The binder, a nanobody, covered a largely helical surface of the penicillinase repressor, where nonpolar side chains lay among several acidic residues and a lysine, beside a short loop. All structures and outcomes described here were computed, and none was measured in an experiment.

Target sequence: MEAKYNLSSQEYEIMSILWKENREMTLAEIADLLWDAGFEISIGTVKTYLQRIVKKGALIAPKHGHKLMYMPSSSEEAFAQKWTQDFLNKSFRGSLKAFICTLTGNHDLSEEEKKMLRNLYDDK

Starting nanobody, numbered sequentially rather than by an antibody scheme: QVQLVESGGGLVRPGGSLRLSCAASGSISSLSLVGWYRQAPGKQRELVARIFKRGSTNYADSVKGRFTISRDNAKNAVYLQMNSLKPEDTAVYYCNAYEFGYGLGEYWGQGTQVTVSS

Co-folded model of the target and the binder:
Amino acid sequence: MEAKYNLSSQEYEIMSILWKENREMTLAEIADLLWDAGFEISIGTVKTYLQRIVKKGALIAPKHGHKLMYMPSSSEEAFAQKWTQDFLNKSFRGSLKAFICTLTGNHDLSEEEKKMLRNLYDDK
Amino acid sequence: QVQLVESGGGLVRPGGSLRLSCAASGSISSLSLVGWYRQAPGKQRELVARIFKRGSTNYADSVKGRFTISRDNAKNAVYLQMNSLKPEDTAVYYCNAYEFGYGLGEYWGQGTQVTVSS
Repeated sequence: MEAKYNLSSQEYEIMSILWKENREMTLAEIADLLWDAGFEISIGTVKTYLQRIVKKGALIAPKHGHKLMYMPSSSEEAFAQKWTQDFLNKSFRGSLKAFICTLTGNHDLSEEEKKMLRNLYDDK
Repeated sequence: QVQLVESGGGLVRPGGSLRLSCAASGSISSLSLVGWYRQAPGKQRELVARIFKRGSTNYADSVKGRFTISRDNAKNAVYLQMNSLKPEDTAVYYCNAYEFGYGLGEYWGQGTQVTVSS
């Protein structure tokens, strides 16, 4: 099991099926779905994970009267994009250049890399 | 890496039956859920039926009582028995599988055409 974005491994697994469902579900429905899919955790543990995921921004919990429902806050792609932007802002002050320099292990880009970045920038 | 191959599609008259098969290259019993989606021309792909690892099933309301999904672990296959077929069941039917623990563990078959026509 692997963590992705700011989600733990188990949080990511839960979200992967909720992104596939892409609908509002009660705690009980989510717990039943996970059980049927072979995910062996109690409903109380599921509730704890859902609350953590809501706090991390991948899940929202709109109410329908007094009934608490859960659904993904966005598609997985949109969540990944937001996480990447937050990562860049926190680690590189939003600088794509600084990130690329760190990724390459130095500040010098090859002429091919420079050309590629110019083409990408100009096409924006 | 799981490959899915559908078979059993074809042309059938209203009221007829077809049985779709989905064969997997990996163990089908280890997959979290396996099912069938369909897409008619100009429409979005929709869930038809699915079977979970622990054996429970879900069906679209439009097919309840007419379609039955089943799994045969010995043959490593999932089946969709389609009875009392209607023209509105005409679509390409896709086998789909999902595996927990890998966020990109969703697999699709190439699709098989089902046509219900006089």

## Round 1

The binder edits F52W and R54Q, both in CDR2, were predicted to impair binding severely. Phe52 had rested against target Leu33, Asp36 and Ala37, while Arg54 had hydrogen-bonded to the backbone at Trp35 and Asp36 and formed a salt bridge with Glu40. The variant could not be placed reliably, so excess bulk and lost charge were only possible causes.

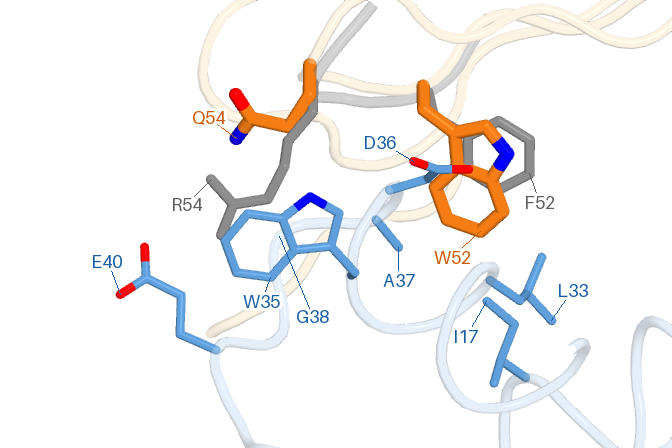
F52W and R54Q, overlaid on the earlier pose near target Leu33, Asp36 and Glu40, with old side chains gray, new ones orange and target residues blue. The close-ups each come from a single predicted structure, whose polar contacts are dashed; the text goes by what most predictions agree on, which may be fewer bonds.

## Round 2

With R54F and S56D, the modelled interaction became far weaker, and no dependable pose emerged. Phenylalanine could not pair with target Glu40. Binder Ser56 had hydrogen-bonded to target Asp36, which would probably repel an aspartate.

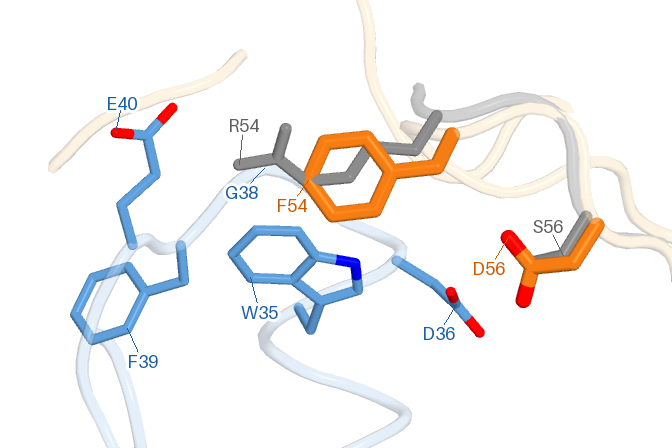
R54F and S56D, overlaid on the earlier pose near target Trp35, Asp36 and Glu40.

## Round 3

S56R and L104A were expected to help, and this variant became the current lead. Arg56 lay against target Asp36 and replaced serine's hydrogen bond with a salt bridge, a plausible source of the gain. In CDR3, Leu104 had only grazed target Lys4 and Tyr12, and alanine made no lasting contact. Binder Phe100 and Gly101 also gained contacts with target Ser16.

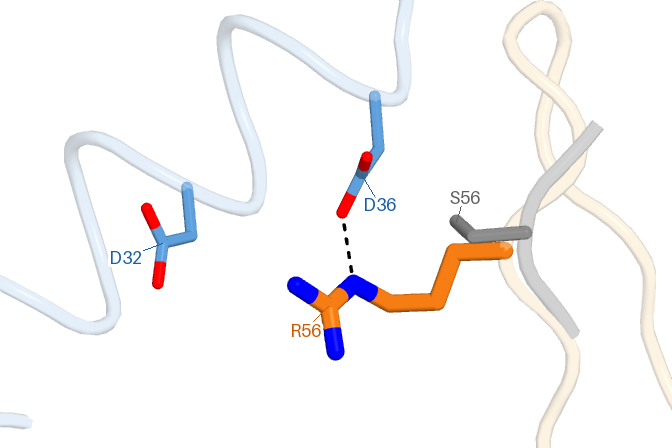
S56R beside target Asp32 and Asp36.

## Round 4

The modelled interaction grew stronger with S32N and R50L, and both were carried forward. In CDR1, Ser32 had simply touched target Ala37, whereas asparagine hydrogen-bonded to its backbone. Leu50 gave up arginine's salt bridge with target Glu21 and packed against Lys20, whose long side chain offers nonpolar surface.

The pose shifted, bringing binder Leu33 and Phe52 onto target Ile17 and undoing the CDR3 contacts gained in round 3. Neither edit could be credited alone.

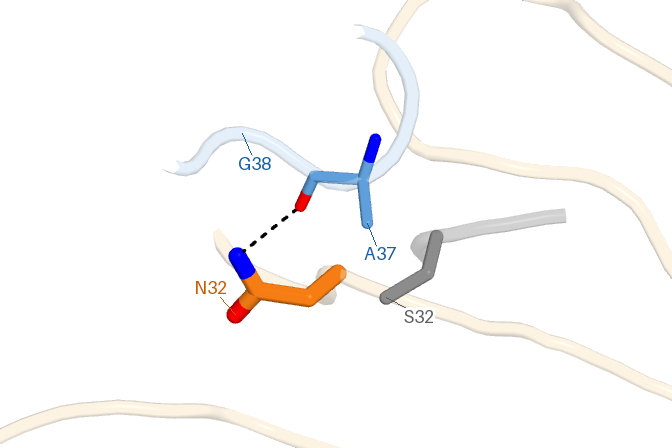
S32N beside target Ala37 and Gly38.

## Round 5

N32M and R56N were expected to hurt badly, leaving the binder without a credible placement. Methionine lacked the amide that had bonded to the backbone of target Ala37, and asparagine lacked the charge that had paired with Asp36. Either loss may have mattered.

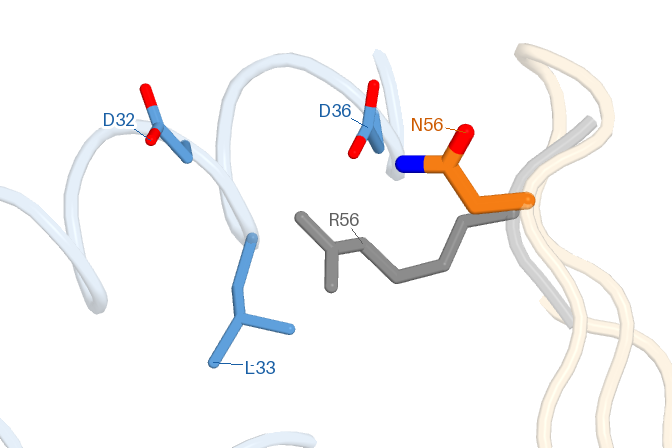
R56N, overlaid on the earlier pose near target Asp32, Leu33 and Asp36.

## Round 6

Two CDR3 edits, Y98F and G101R, were predicted to impair binding. Phe98 kept tyrosine's packing against target Met1, Ser16 and Lys20. Gly101 had hydrogen-bonded through its backbone to target Met1 and Glu13, while arginine held no stable contact. That loss was the visible difference, though not necessarily the cause.

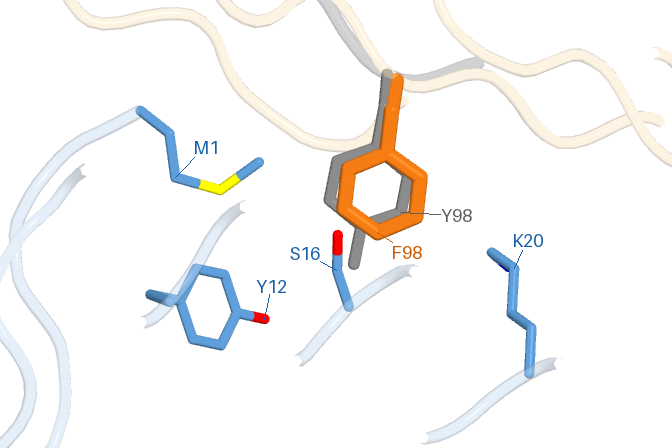
Y98F near target Met1, Ser16 and Lys20.

## Round 7

F52Y and Y98L were predicted to improve binding, and both entered the current lead. Tyr52 preserved the ring's packing against target Ile17, Leu33, Asp36 and Ala37 and added a hydrogen bond to Glu21. A hydroxyl plausibly suited this acidic edge of a nonpolar patch. The smaller Leu98 lost target Met1 but kept Ser16 and Lys20, and binder Glu106 formed a salt bridge with Lys20.

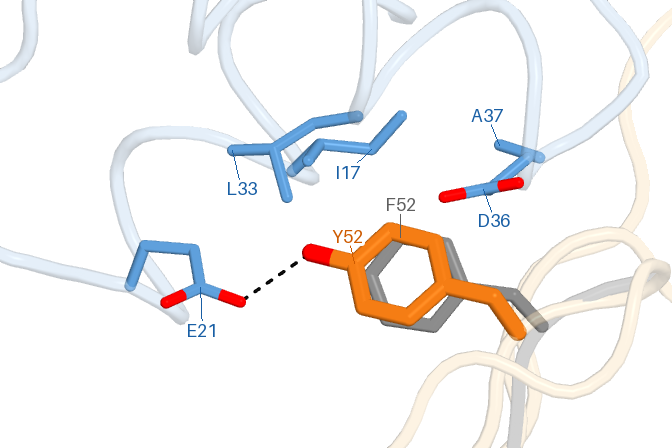
F52Y among target Ile17, Glu21, Leu33, Asp36 and Ala37.

## Round 8

Y52M and N58G made the modelled interaction much weaker, and the pose became uncertain. Binder Tyr52 and Asn58 had both hydrogen-bonded to target Glu21, which neither replacement was equipped to do. Flexible methionine may also have been a poor substitute for a flat ring.

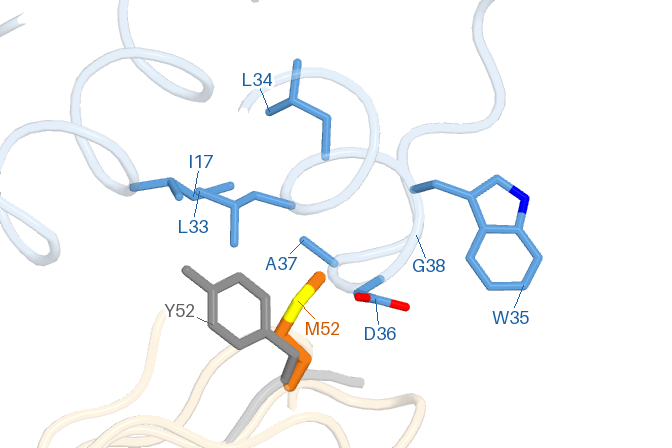
Y52M, overlaid on the earlier pose near target Ile17, Leu33, Asp36 and Ala37.

## Round 9

Together, N32H and F100Y were expected to hurt. His32 touched target Ala37 but lost asparagine's hydrogen bond to its backbone. Tyr100 retained phenylalanine's packing against target Met1, Glu13, Ile17 and Phe39 and added a hydrogen bond to Ser16. The lost bond, or the cost of burying a hydroxyl, may have outweighed that addition.

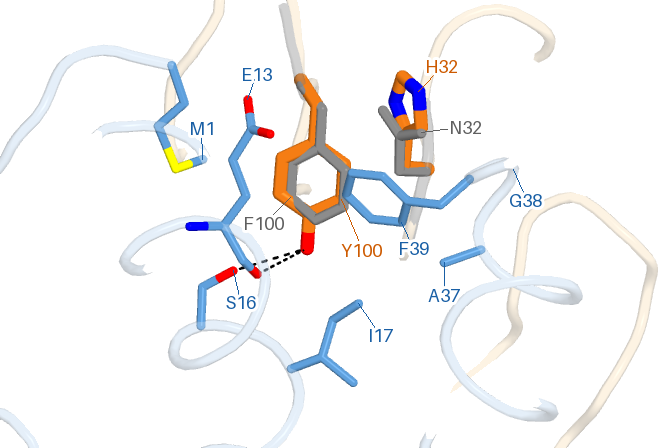
N32H and F100Y near target Ser16, Ile17, Ala37 and Phe39.

## Round 10

The modelled interaction weakened with K53N and L98R. Asn53 kept lysine's backbone hydrogen bond to target Asp36 and its contact with Ala37. Arg98 stayed against target Ser16 but left Lys20 and hydrogen-bonded to Tyr12, while binder Phe100 and Gly101 lost hold of Met1. A positive charge may have been unwelcome beside the target's lysine.

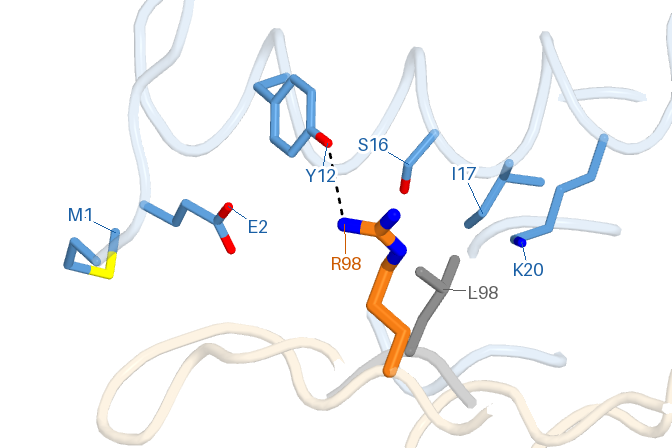
L98R near target Tyr12, Ser16 and Lys20.

## Round 11

Y52R and G105L were predicted to impair binding sharply. Arg52 formed a salt bridge with target Glu21 but abandoned tyrosine's packing against Ile17, Leu33 and Ala37, suggesting that charge could not replace nonpolar coverage. Gly105 had only brushed target Met1, and leucine found no lasting partner. Binder Asn58 also lost its bond to Glu21, and CDR3 traded contacts with Met1 for others at Tyr12 and Glu13.

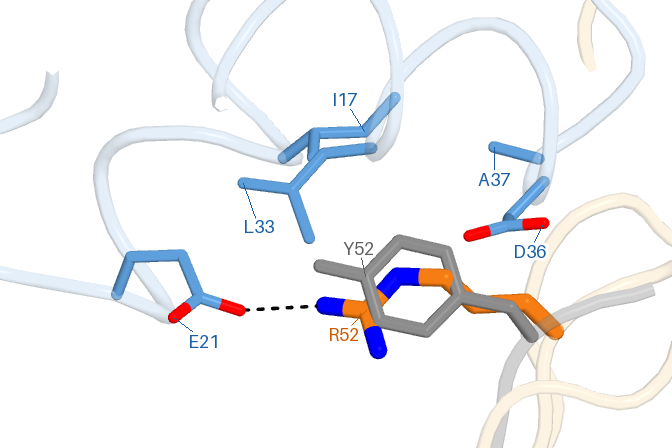
Y52R near target Ile17, Glu21, Leu33, Asp36 and Ala37.

## Round 12

R54Y and G105S were expected to hurt greatly, and no trustworthy pose was found. Because Gly105 had contributed little direct contact, the likelier cause was removing the positive charge facing target Glu40, as in rounds 1 and 2.

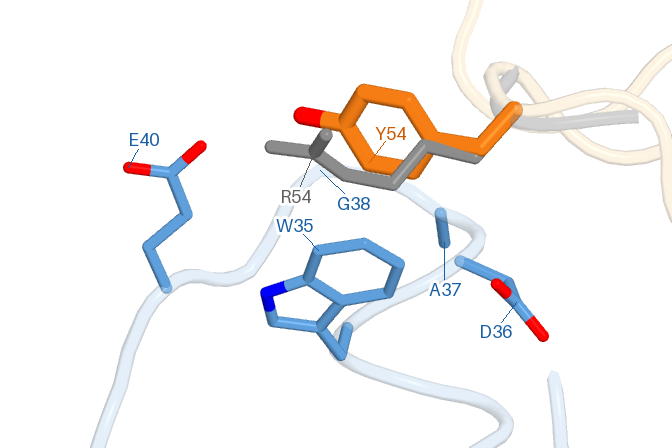
R54Y, overlaid on the earlier pose near target Trp35, Asp36 and Glu40.

## Round 13

R54K and N58Y left predicted binding about the same, and the current lead was kept. Lys54 lost arginine's hydrogen bond to the backbone of target Trp35 but preserved its packing, its backbone bond to Asp36 and its salt bridge with Glu40. This supported charge as the important feature. Tyr58 scarcely reached target Glu21, so asparagine's hydrogen bond there appeared dispensable.

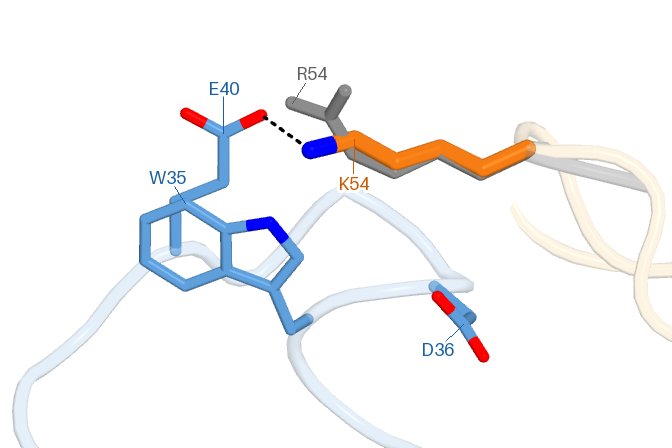
R54K beside target Trp35, Asp36 and Glu40.

## Round 14

With G101K and E106D, the modelled interaction was essentially unchanged, and neither edit was adopted. Like glutamate, Asp106 paired with target Lys20 while lying near the similarly charged Glu76. Lys101 lost glycine's bonds to target Met1 and Glu13, so that loss alone probably did not explain round 6. Elsewhere, binder Tyr37 and Leu50 left Lys20, while new packing against target Tyr12, Ile17 and Glu21 may have compensated.

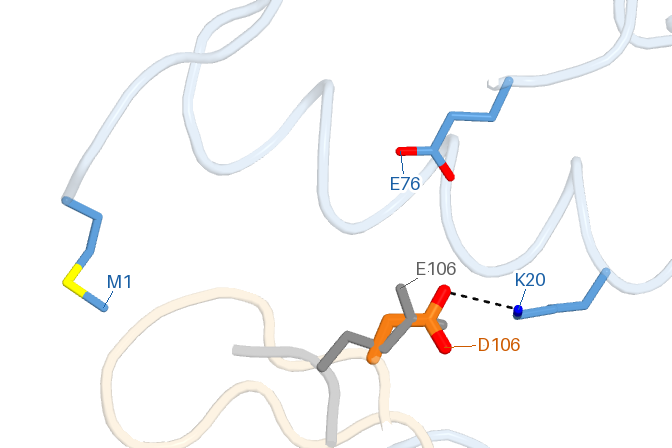
E106D near target Met1, Lys20 and Glu76.

## Round 15

Y52L and G103S made the modelled interaction far weaker. Leu52 still touched target Leu33, Asp36 and Ala37 but no longer reached Ile17 or Glu21, again suggesting a need for the ring. Position 103 made no stable target contact before or after, although an effect on loop shape could not be excluded.

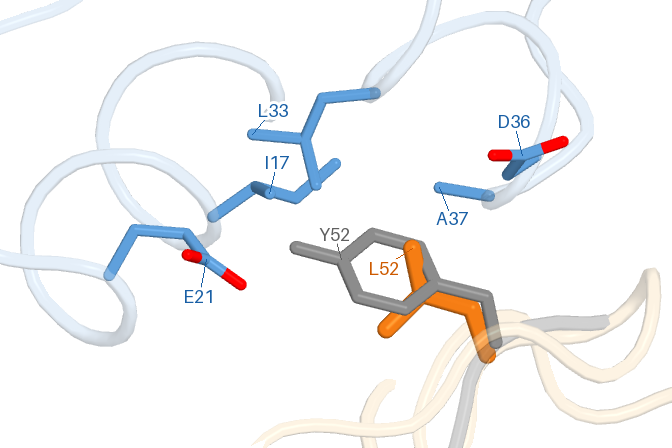
Y52L near target Ile17, Glu21, Leu33, Asp36 and Ala37.

## The resulting design

The best design came from round 7 and carried S32N, R50L, F52Y, S56R, Y98L and L104A. Its interface was modelled with confidence, and its predicted binding was much stronger than that of the starting nanobody.

Final sequence: QVQLVESGGGLVRPGGSLRLSCAASGSISSLNLVGWYRQAPGKQRELVALIYKRGRTNYADSVKGRFTISRDNAKNAVYLQMNSLKPEDTAVYYCNALEFGYGAGEYWGQGTQVTVSS

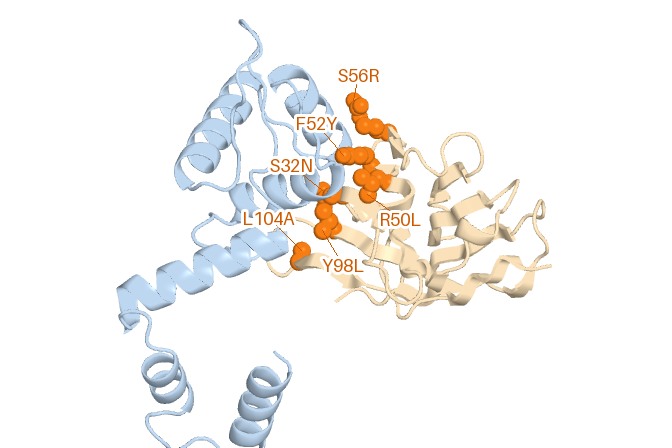
The final complex, with the target pale blue, the binder pale orange and side chains that differ from the start as orange spheres.

## What the predictions favored

Because edits came in pairs, each preference remained an inference. The predictions favored a single aromatic ring at binder position 52, covering target Ile17, Leu33 and Ala37, ideally a tyrosine that also reached Glu21. They favored positive charges facing the target's acidic residues: arginine or lysine at binder position 54 for Glu40, and arginine at 56 for Asp36.

Around target Lys20, they favored leucines at binder positions 50 and 98, hydrogen bonds from Tyr37 and Asn96, and an acidic residue at 106. Binder Asn32 suited the backbone of target Ala37, and binder Phe100 suited the patch around Ile17 and Phe39.

The substitutions to avoid were tryptophan or nonaromatic residues at binder position 52, uncharged residues at 54, and aspartate or asparagine at 56, all of which appeared only in variants predicted to bind far more weakly. Arginine at 98 and methionine or histidine at 32 were also disfavored.